Nanobody designs against a Streptomyces HTH arsR-type domain-containing protein

Target sequence: MHAVQEPPDVVFLPVRTTTAPFEDAEVGAMVAMLKTLGGPIRVRLLQTLALQELSVGELTERVGVHYAAVSQSLTRLRAAGLVTARRSGNRLLYRTTNPHLPSLLATVLHLAAHAAPPEPDNLRDHH

Starting nanobody (the binder, numbered sequentially rather than by an antibody scheme): QVQLQESGGGLVQAGGSLRLSCAASGNTISIAVIGWYRQAPGKEREFVAAILINGFAGYADSVKGRFTISRDNAKNTVYLQMNSLKPEDTAVYYCASGNRLYWGQGTQVTVSS

Here is the predicted structure of the unmutated complex.
Amino acid sequence: MHAVQEPPDVVFLPVRTTTAPFEDAEVGAMVAMLKTLGGPIRVRLLQTLALQELSVGELTERVGVHYAAVSQSLTRLRAAGLVTARRSGNRLLYRTTNPHLPSLLATVLHLAAHAAPPEPDNLRDHH
Amino acid sequence: QVQLQESGGGLVQAGGSLRLSCAASGNTISIAVIGWYRQAPGKEREFVAAILINGFAGYADSVKGRFTISRDNAKNTVYLQMNSLKPEDTAVYYCASGNRLYWGQGTQVTVSS
Repeated sequence: MHAVQEPPDVVFLPVRTTTAPFEDAEVGAMVAMLKTLGGPIRVRLLQTLALQELSVGELTERVGVHYAAVSQSLTRLRAAGLVTARRSGNRLLYRTTNPHLPSLLATVLHLAAHAAPPEPDNLRDHH
Repeated sequence: QVQLQESGGGLVQAGGSLRLSCAASGNTISIAVIGWYRQAPGKEREFVAAILINGFAGYADSVKGRFTISRDNAKNTVYLQMNSLKPEDTAVYYCASGNRLYWGQGTQVTVSS
């Protein structure tokens, strides 16, 4: 099956198979993506949309924030190529189609849940 | 690359319960989200429920409060517990990867009145 699609604004970089340092352009793309993902409303929208297509109204209910904030966040995510919208009757339904997003969200949650606190400095200086 | 196998379908009386299983294999990206969809004869396939690898789940409005999705990551198996079943729930139930590229073959659920 072939999808008709607009070019995304976000450049998909190939998966690296080496430990070579990232190129400057790769670092720039990674930082831009992290900045796009780095909002509480945007994280909640992406988590919700990873499961199901939903309208702005449905997202507002699920996330519990004002319609304008959801709409504004979706505009930013759409410009970054992380969500798309399609018409279904009189509704506009949003979805994420990025195949790496669900794995990324799960990995970030795992890191946040299992981050070790810094060890206390308890060394003794004795003679 | 991804393999999905449903089981647990059958015939059940209205008001009864049934538990579907989806055994999944594949890489972390392909199975990070597993979902259940259903299709009744002459109707379009519709979303039922889906679950992220960390347990975050979502449901279609028509099944909220009656169906529960869960997963056992040690077994790579996703379950759909279906309670308070209605004749309207009669369909072939499919599990699918989150990108909807990979589908199981389906299991029939028939709810008699």

Every structure and binding outcome here is computed, and none has been measured.

Design 1. I53L with R100M is predicted to be deleterious relative to the starting nanobody, which remains the current lead. Binder I53 in CDR2 only grazes target A106, while R100 in CDR3 sits near the like charge of target R95. Methionine should remove that repulsion, but the variant cannot be placed reliably on the target, and the contacts do not explain why.

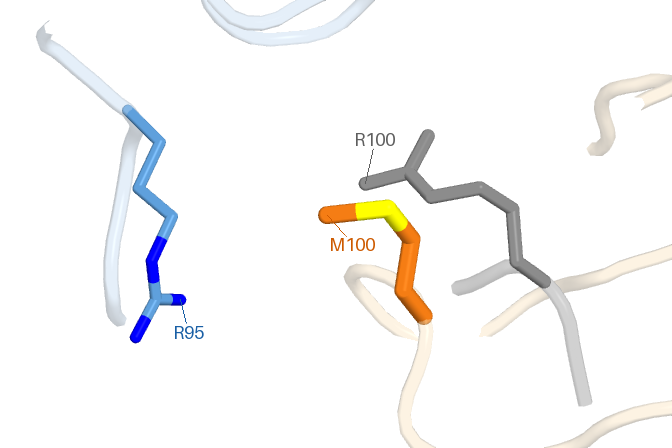
R100M beside target R95, with the old side chain in gray, the new one in orange and target residues in blue. In every panel, a dashed line is a polar contact in that particular model; the text goes by what most predictions agree on, which may be fewer bonds.

Design 2. With I29M and F56L, computed binding goes down, and both changes are dropped. In the current lead, I29 in CDR1 rests against target H100, and F56 in CDR2 covers target Q47 and L51. The variant has no dependable pose. Both replacements are hydrophobic, so the loss may reflect shape: methionine is more flexible than isoleucine, and leucine lacks a broad ring face.

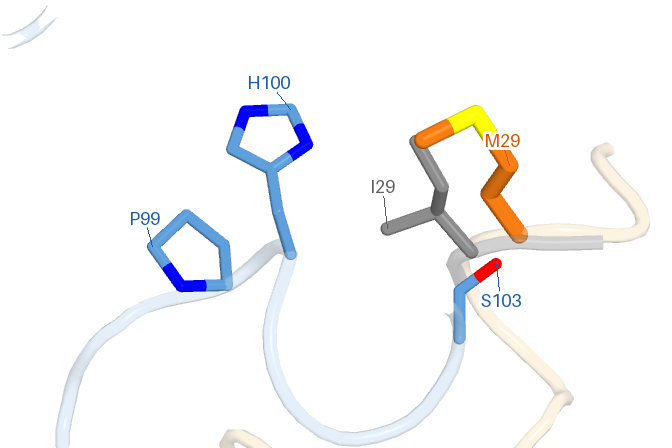
I29M near target P99, H100 and S103, with the variant overlaid on the earlier pose.

Design 3. The pair T28I and L52I is predicted to be deleterious. Binder T28 in CDR1 brushes target S103, and L52 in CDR2 lies against target L51. Isoleucine removes a hydroxyl at 28 and moves the branch toward the backbone at 52. Either could disturb the fit, but the variant's placement is too uncertain to tell.

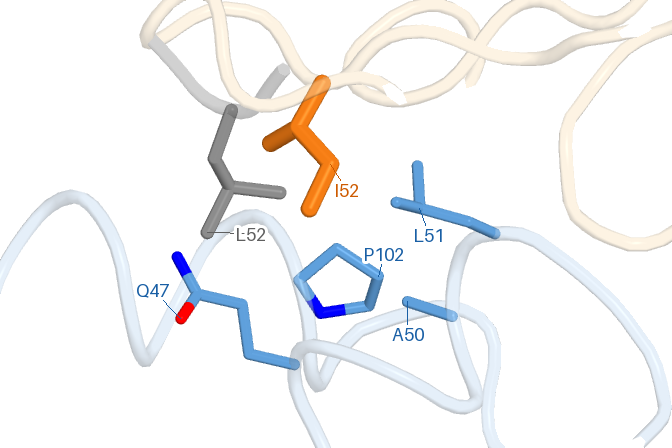
L52I with target Q47, A50, L51 and P102.

Design 4. Combining F56L and Y59N lowers computed binding, and the current lead stands. Binder Y59 in CDR2 makes only marginal contact with target Q52 and R62, whereas F56 sits firmly against target Q47 and L51. No reliable complex emerges. F56L is shared with design 2, which casts suspicion on losing that ring without isolating its effect.

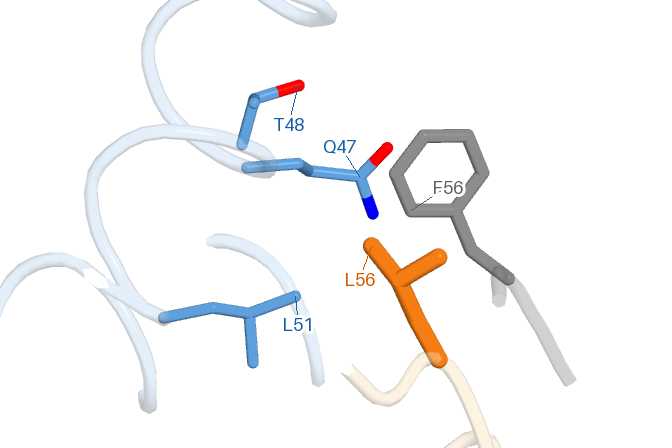
F56L with target Q47, T48 and L51.

Design 5. I53K and A57F, both in CDR2, are together predicted to be deleterious. The original residues lie at the fringe of the interface, I53 by target A106 and A57 by target L51. A charge or a bulky ring might be hard to accommodate beside these nonpolar residues, although the variant gives no trustworthy pose in which to check.

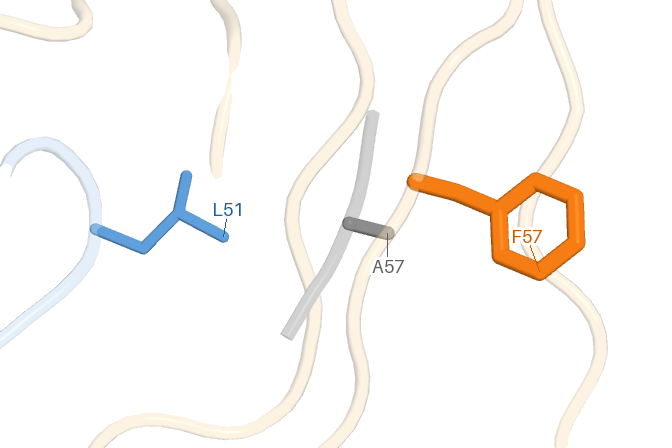
A57F beside target L51.

Design 6. Computed binding goes down with V33Y and R100Q. Binder V33 in CDR1 meets target P102, and the much larger tyrosine may crowd that contact. Glutamine removes the positive charge near target R95, but as in design 1, any relief fails to yield a well-defined complex. Neither change is kept.

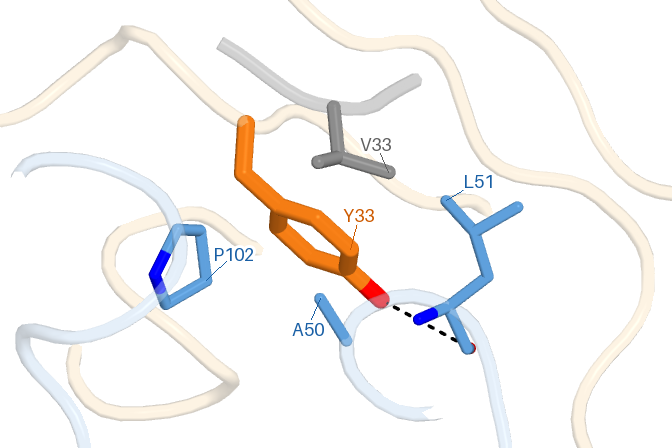
V33Y with target A50, L51 and P102.

Design 7. L52M plus F56R is predicted to be deleterious. Both original side chains contact target L51, and F56 also reaches target Q47. The variant's position is unresolved. A flexible methionine and a charged arginine plausibly make a poorer cover for the target's leucine than the original hydrophobic pair.

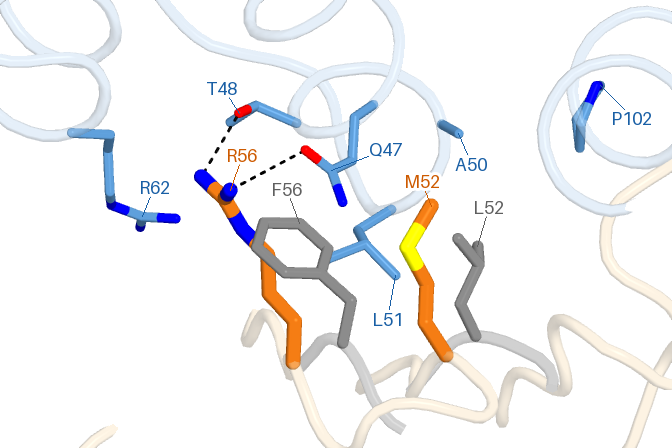
F56R and L52M with target Q47, T48, A50, L51, R62 and P102.

Design 8. S30L with I34M, both in CDR1, is predicted to be beneficial, and this design becomes the current lead. Binder S30 has no stable contact, but L30 reaches target P99, whose nonpolar ring suits a leucine. Position 34 makes no lasting contact before or after. In CDR3, binder N99 also gains a hydrogen bond to the backbone of target T96. The leucine offers the more direct explanation, though an indirect contribution from M34 remains possible.

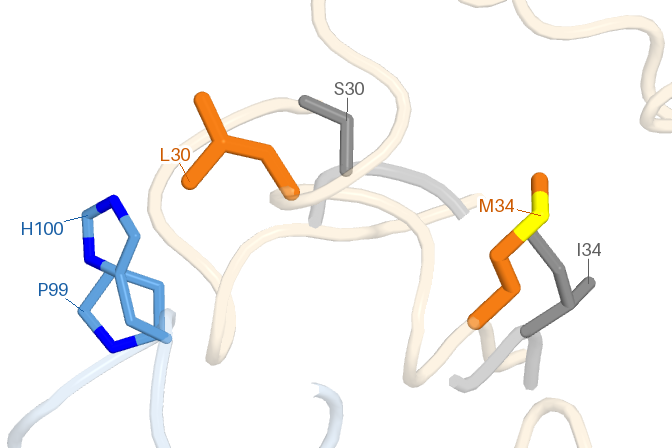
S30L and I34M with target P99 and H100.

Design 9. With L52Q and F56I, computed binding goes down sharply from the new current lead. The changes put a polar amide and a smaller side chain where binder L52 and F56 cover target L51, and the model finds no convincing placement. Alongside design 7, this suggests that the patch depends on well-fitted hydrophobic cover.

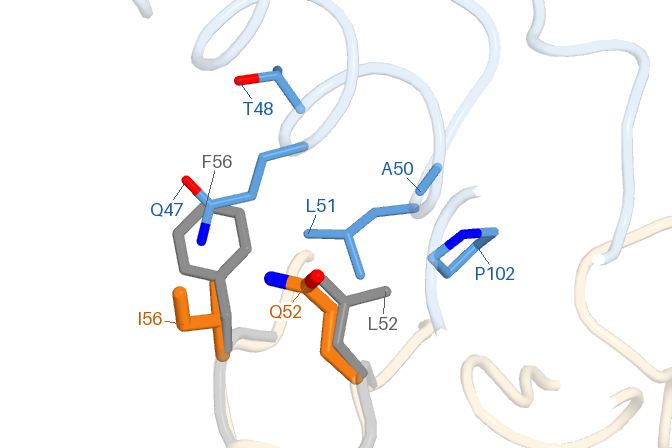
L52Q and F56I near target Q47, T48, A50, L51 and P102, with the variant overlaid on the earlier pose.

Design 10. F56L paired with G98P is predicted to be deleterious. Binder G98 in CDR3 lightly touches target P99, and proline would restrict the backbone right beside the hydrogen-bonding N99. The ring against target Q47 and L51 is also removed again. With no reliable pose, either change could account for the loss.

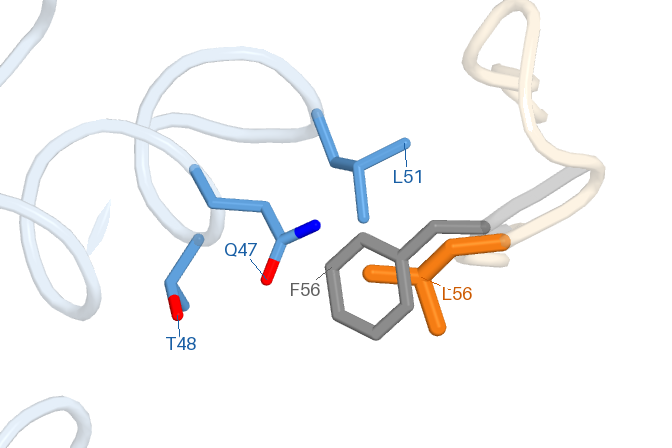
F56L beside target Q47, T48 and L51.

Design 11. Together, I29Y and L30I are predicted to be strongly deleterious. In the current lead, these neighboring CDR1 residues contact target H100 and P99, respectively. Tyrosine adds bulk, while isoleucine branches closer to the backbone and may not reach the proline as leucine does. The variant's placement is uncertain, and the two effects cannot be separated.

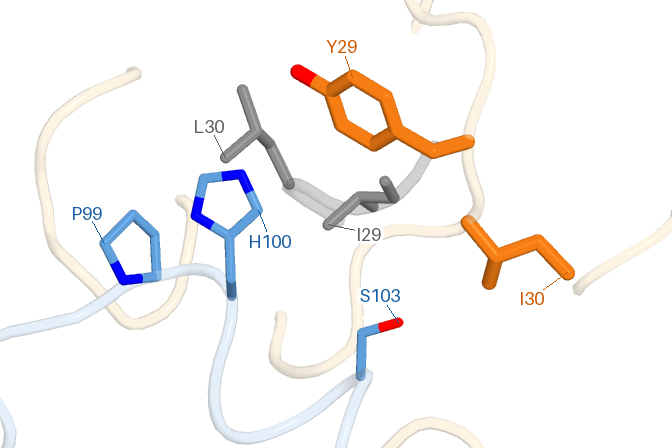
I29Y and L30I near target P99, H100 and S103, with the variant overlaid on the earlier pose.

Design 12. G98L and R100D send computed binding steeply down. Aspartate might be expected to pair with target R95, yet no credible complex forms. In the current lead, binder R100 lies against R95 despite their shared charge, so shortening it may sacrifice useful contact. Leucine at 98 could also crowd target P99 or distort CDR3.

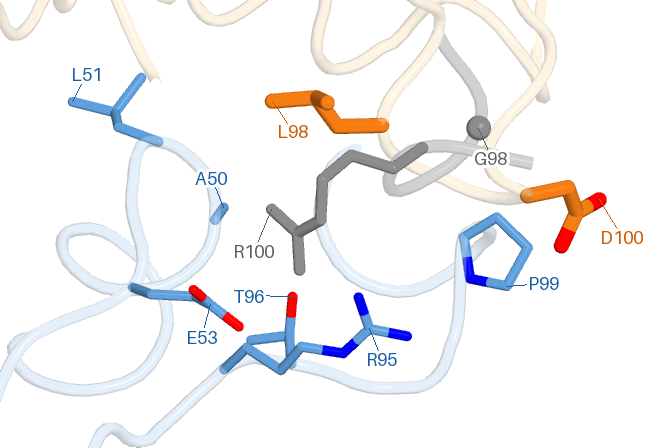
R100D and G98L near target A50, L51, E53, R95, T96 and P99, with the variant overlaid on the earlier pose.

Design 13. Computed binding goes up with V33A and N54D, and both carry forward into the current lead. Binder A33 keeps the contact with target P102, and position 54 in CDR2 still only skims target Q47 and L109. Binder L52 gains contact with target A50, while N99 loses its hydrogen bond to the backbone of target T96. A smaller residue at 33 may let the surfaces settle closer, consistent with the loss seen with tyrosine, but D54 may contribute too.

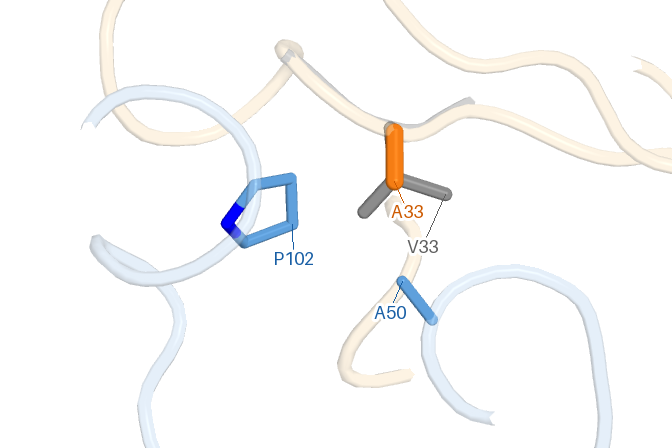
V33A with target A50 and P102.

Design 14. The combination of L30F and A32I is predicted to be strongly deleterious. Binder L30 contacts target P99, and A32, also in CDR1, fits against target P102 and S103. Both replacements are larger, and the variant lacks a dependable pose. Crowding is a plausible cause, particularly where only a methyl group sat before.

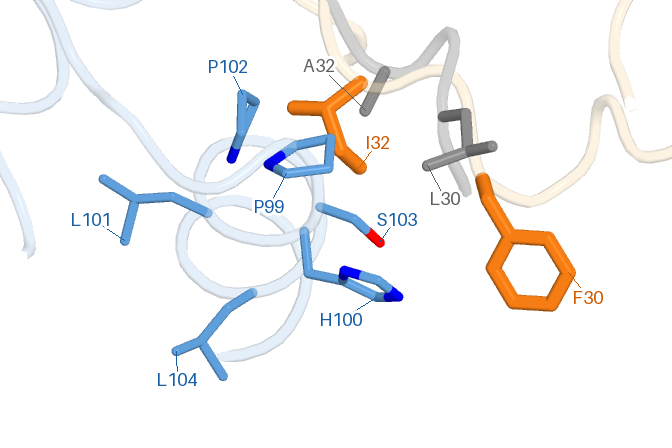
A32I and L30F near target residues P99 through L104, with the variant overlaid on the earlier pose.

Design 15. With A50V and N99F, computed binding goes down markedly. In the current lead, binder A50 in CDR2 touches target L51, and binder N99 touches target P99. The variant adopts a different pose, with V50 against target A29 and F99 against target A29, M30 and M33. The added bulk may fit the original site poorly, and the new hydrophobic contacts evidently do not compensate.

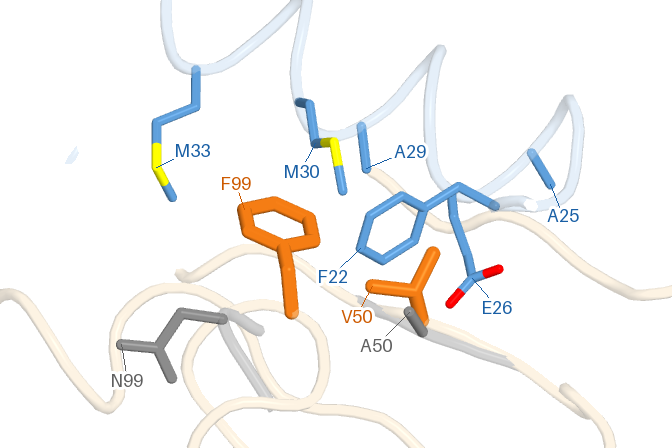
N99F and A50V near target F22, A25, E26, A29, M30 and M33, with the old binder overlaid on the new pose.

Design 16. A50Y with N99L is predicted to be strongly deleterious, so the current lead is unchanged. Larger side chains again replace those facing target L51 and P99, this time leaving no reliable pose. Both designs that enlarge binder A50 fare badly, suggesting little room beside target L51, although both also alter N99.

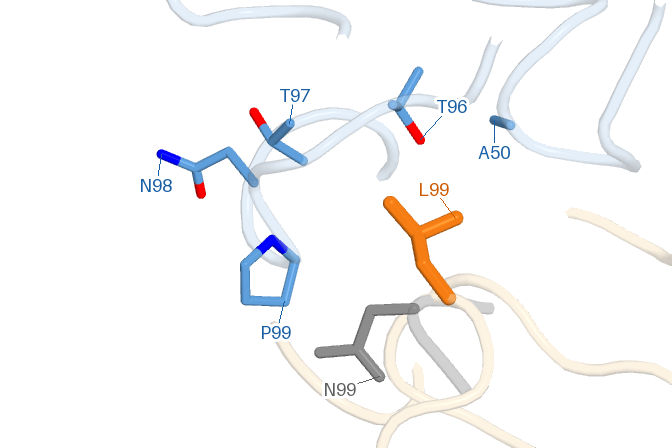
N99L near target A50 and T96 through P99, with the variant overlaid on the earlier pose.

Design 17. I29Y and N99I are together predicted to be neutral, and neither is adopted. Binder Y29 contacts target S103 instead of H100, while L30 picks up H100. Binder I99 extends beyond target P99 to T96, T97, N98 and P102, without a net gain. Since tyrosine at 29 and a hydrophobic residue at 99 are tolerated here, suspicion shifts toward L30I in design 11 and the A50 changes in designs 15 and 16.

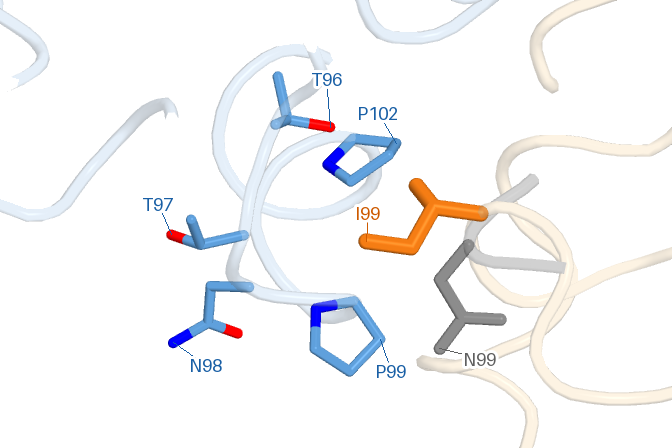
N99I near target T96 through P99 and P102, with the old binder overlaid on the new pose.

Design 18. I53V with Y59L is predicted to be beneficial, making this the current lead. Binder V53 grazes target A106 as isoleucine did, and L59 gives up the tyrosine's faint contacts with target Q52 and R62. Binder N99 regains its hydrogen bond to the backbone of target T96. The changed residues' own contacts do not explain the gain, which may come from a subtle shift in how the loops sit.

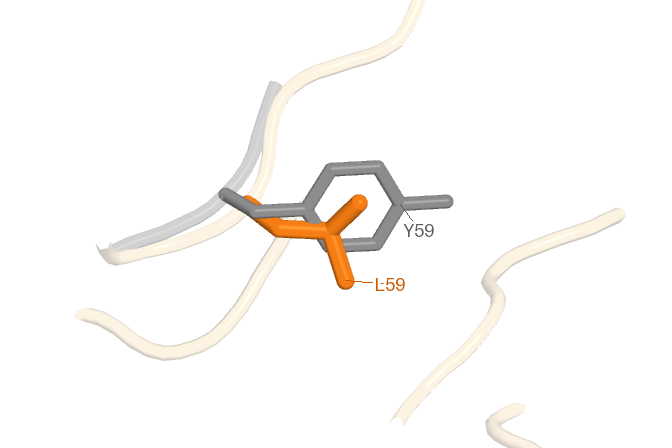
Y59L, with no target residue close enough to be drawn.

Design 18 is the best overall, carrying S30L, V33A, I34M, I53V, N54D and Y59L. Its computed binding is far better than that of the starting nanobody, and its interface is predicted with moderate confidence.

Final sequence: QVQLQESGGGLVQAGGSLRLSCAASGNTILIAAMGWYRQAPGKEREFVAAILVDGFAGLADSVKGRFTISRDNAKNTVYLQMNSLKPEDTAVYYCASGNRLYWGQGTQVTVSS

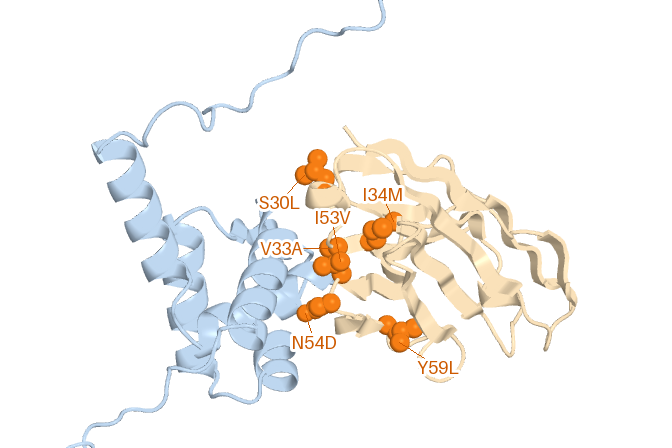
The final complex, with the target in pale blue, the binder in pale orange and side chains that differ from the start as orange spheres.

The predictions favor close, mostly nonpolar cover of two target patches, although every change was tested in a pair, so single-position preferences are inferences. Around target L51, they favor a small binder A50, leucine at 52 and an aromatic F56 that also reaches target Q47. Framework F47 meets target Q52, and binder D54 meets target L109. Along target P99 to S103, they favor leucine at binder 30 against P99, isoleucine or tyrosine at 29, and alanines at 32 and 33 against P102. In CDR3, L101 and N99 also contact target P99, and N99 hydrogen-bonds to target T96 and the backbone of T96 and T97, though isoleucine is tolerated there.

The predictions disfavor added bulk at binder 32, 33 and 50, and replacement of L30, L52, F56 or G98 with the residues tried. They also favor retaining binder R100: despite its like charge beside target R95, computed binding goes down in every design that neutralizes or reverses it.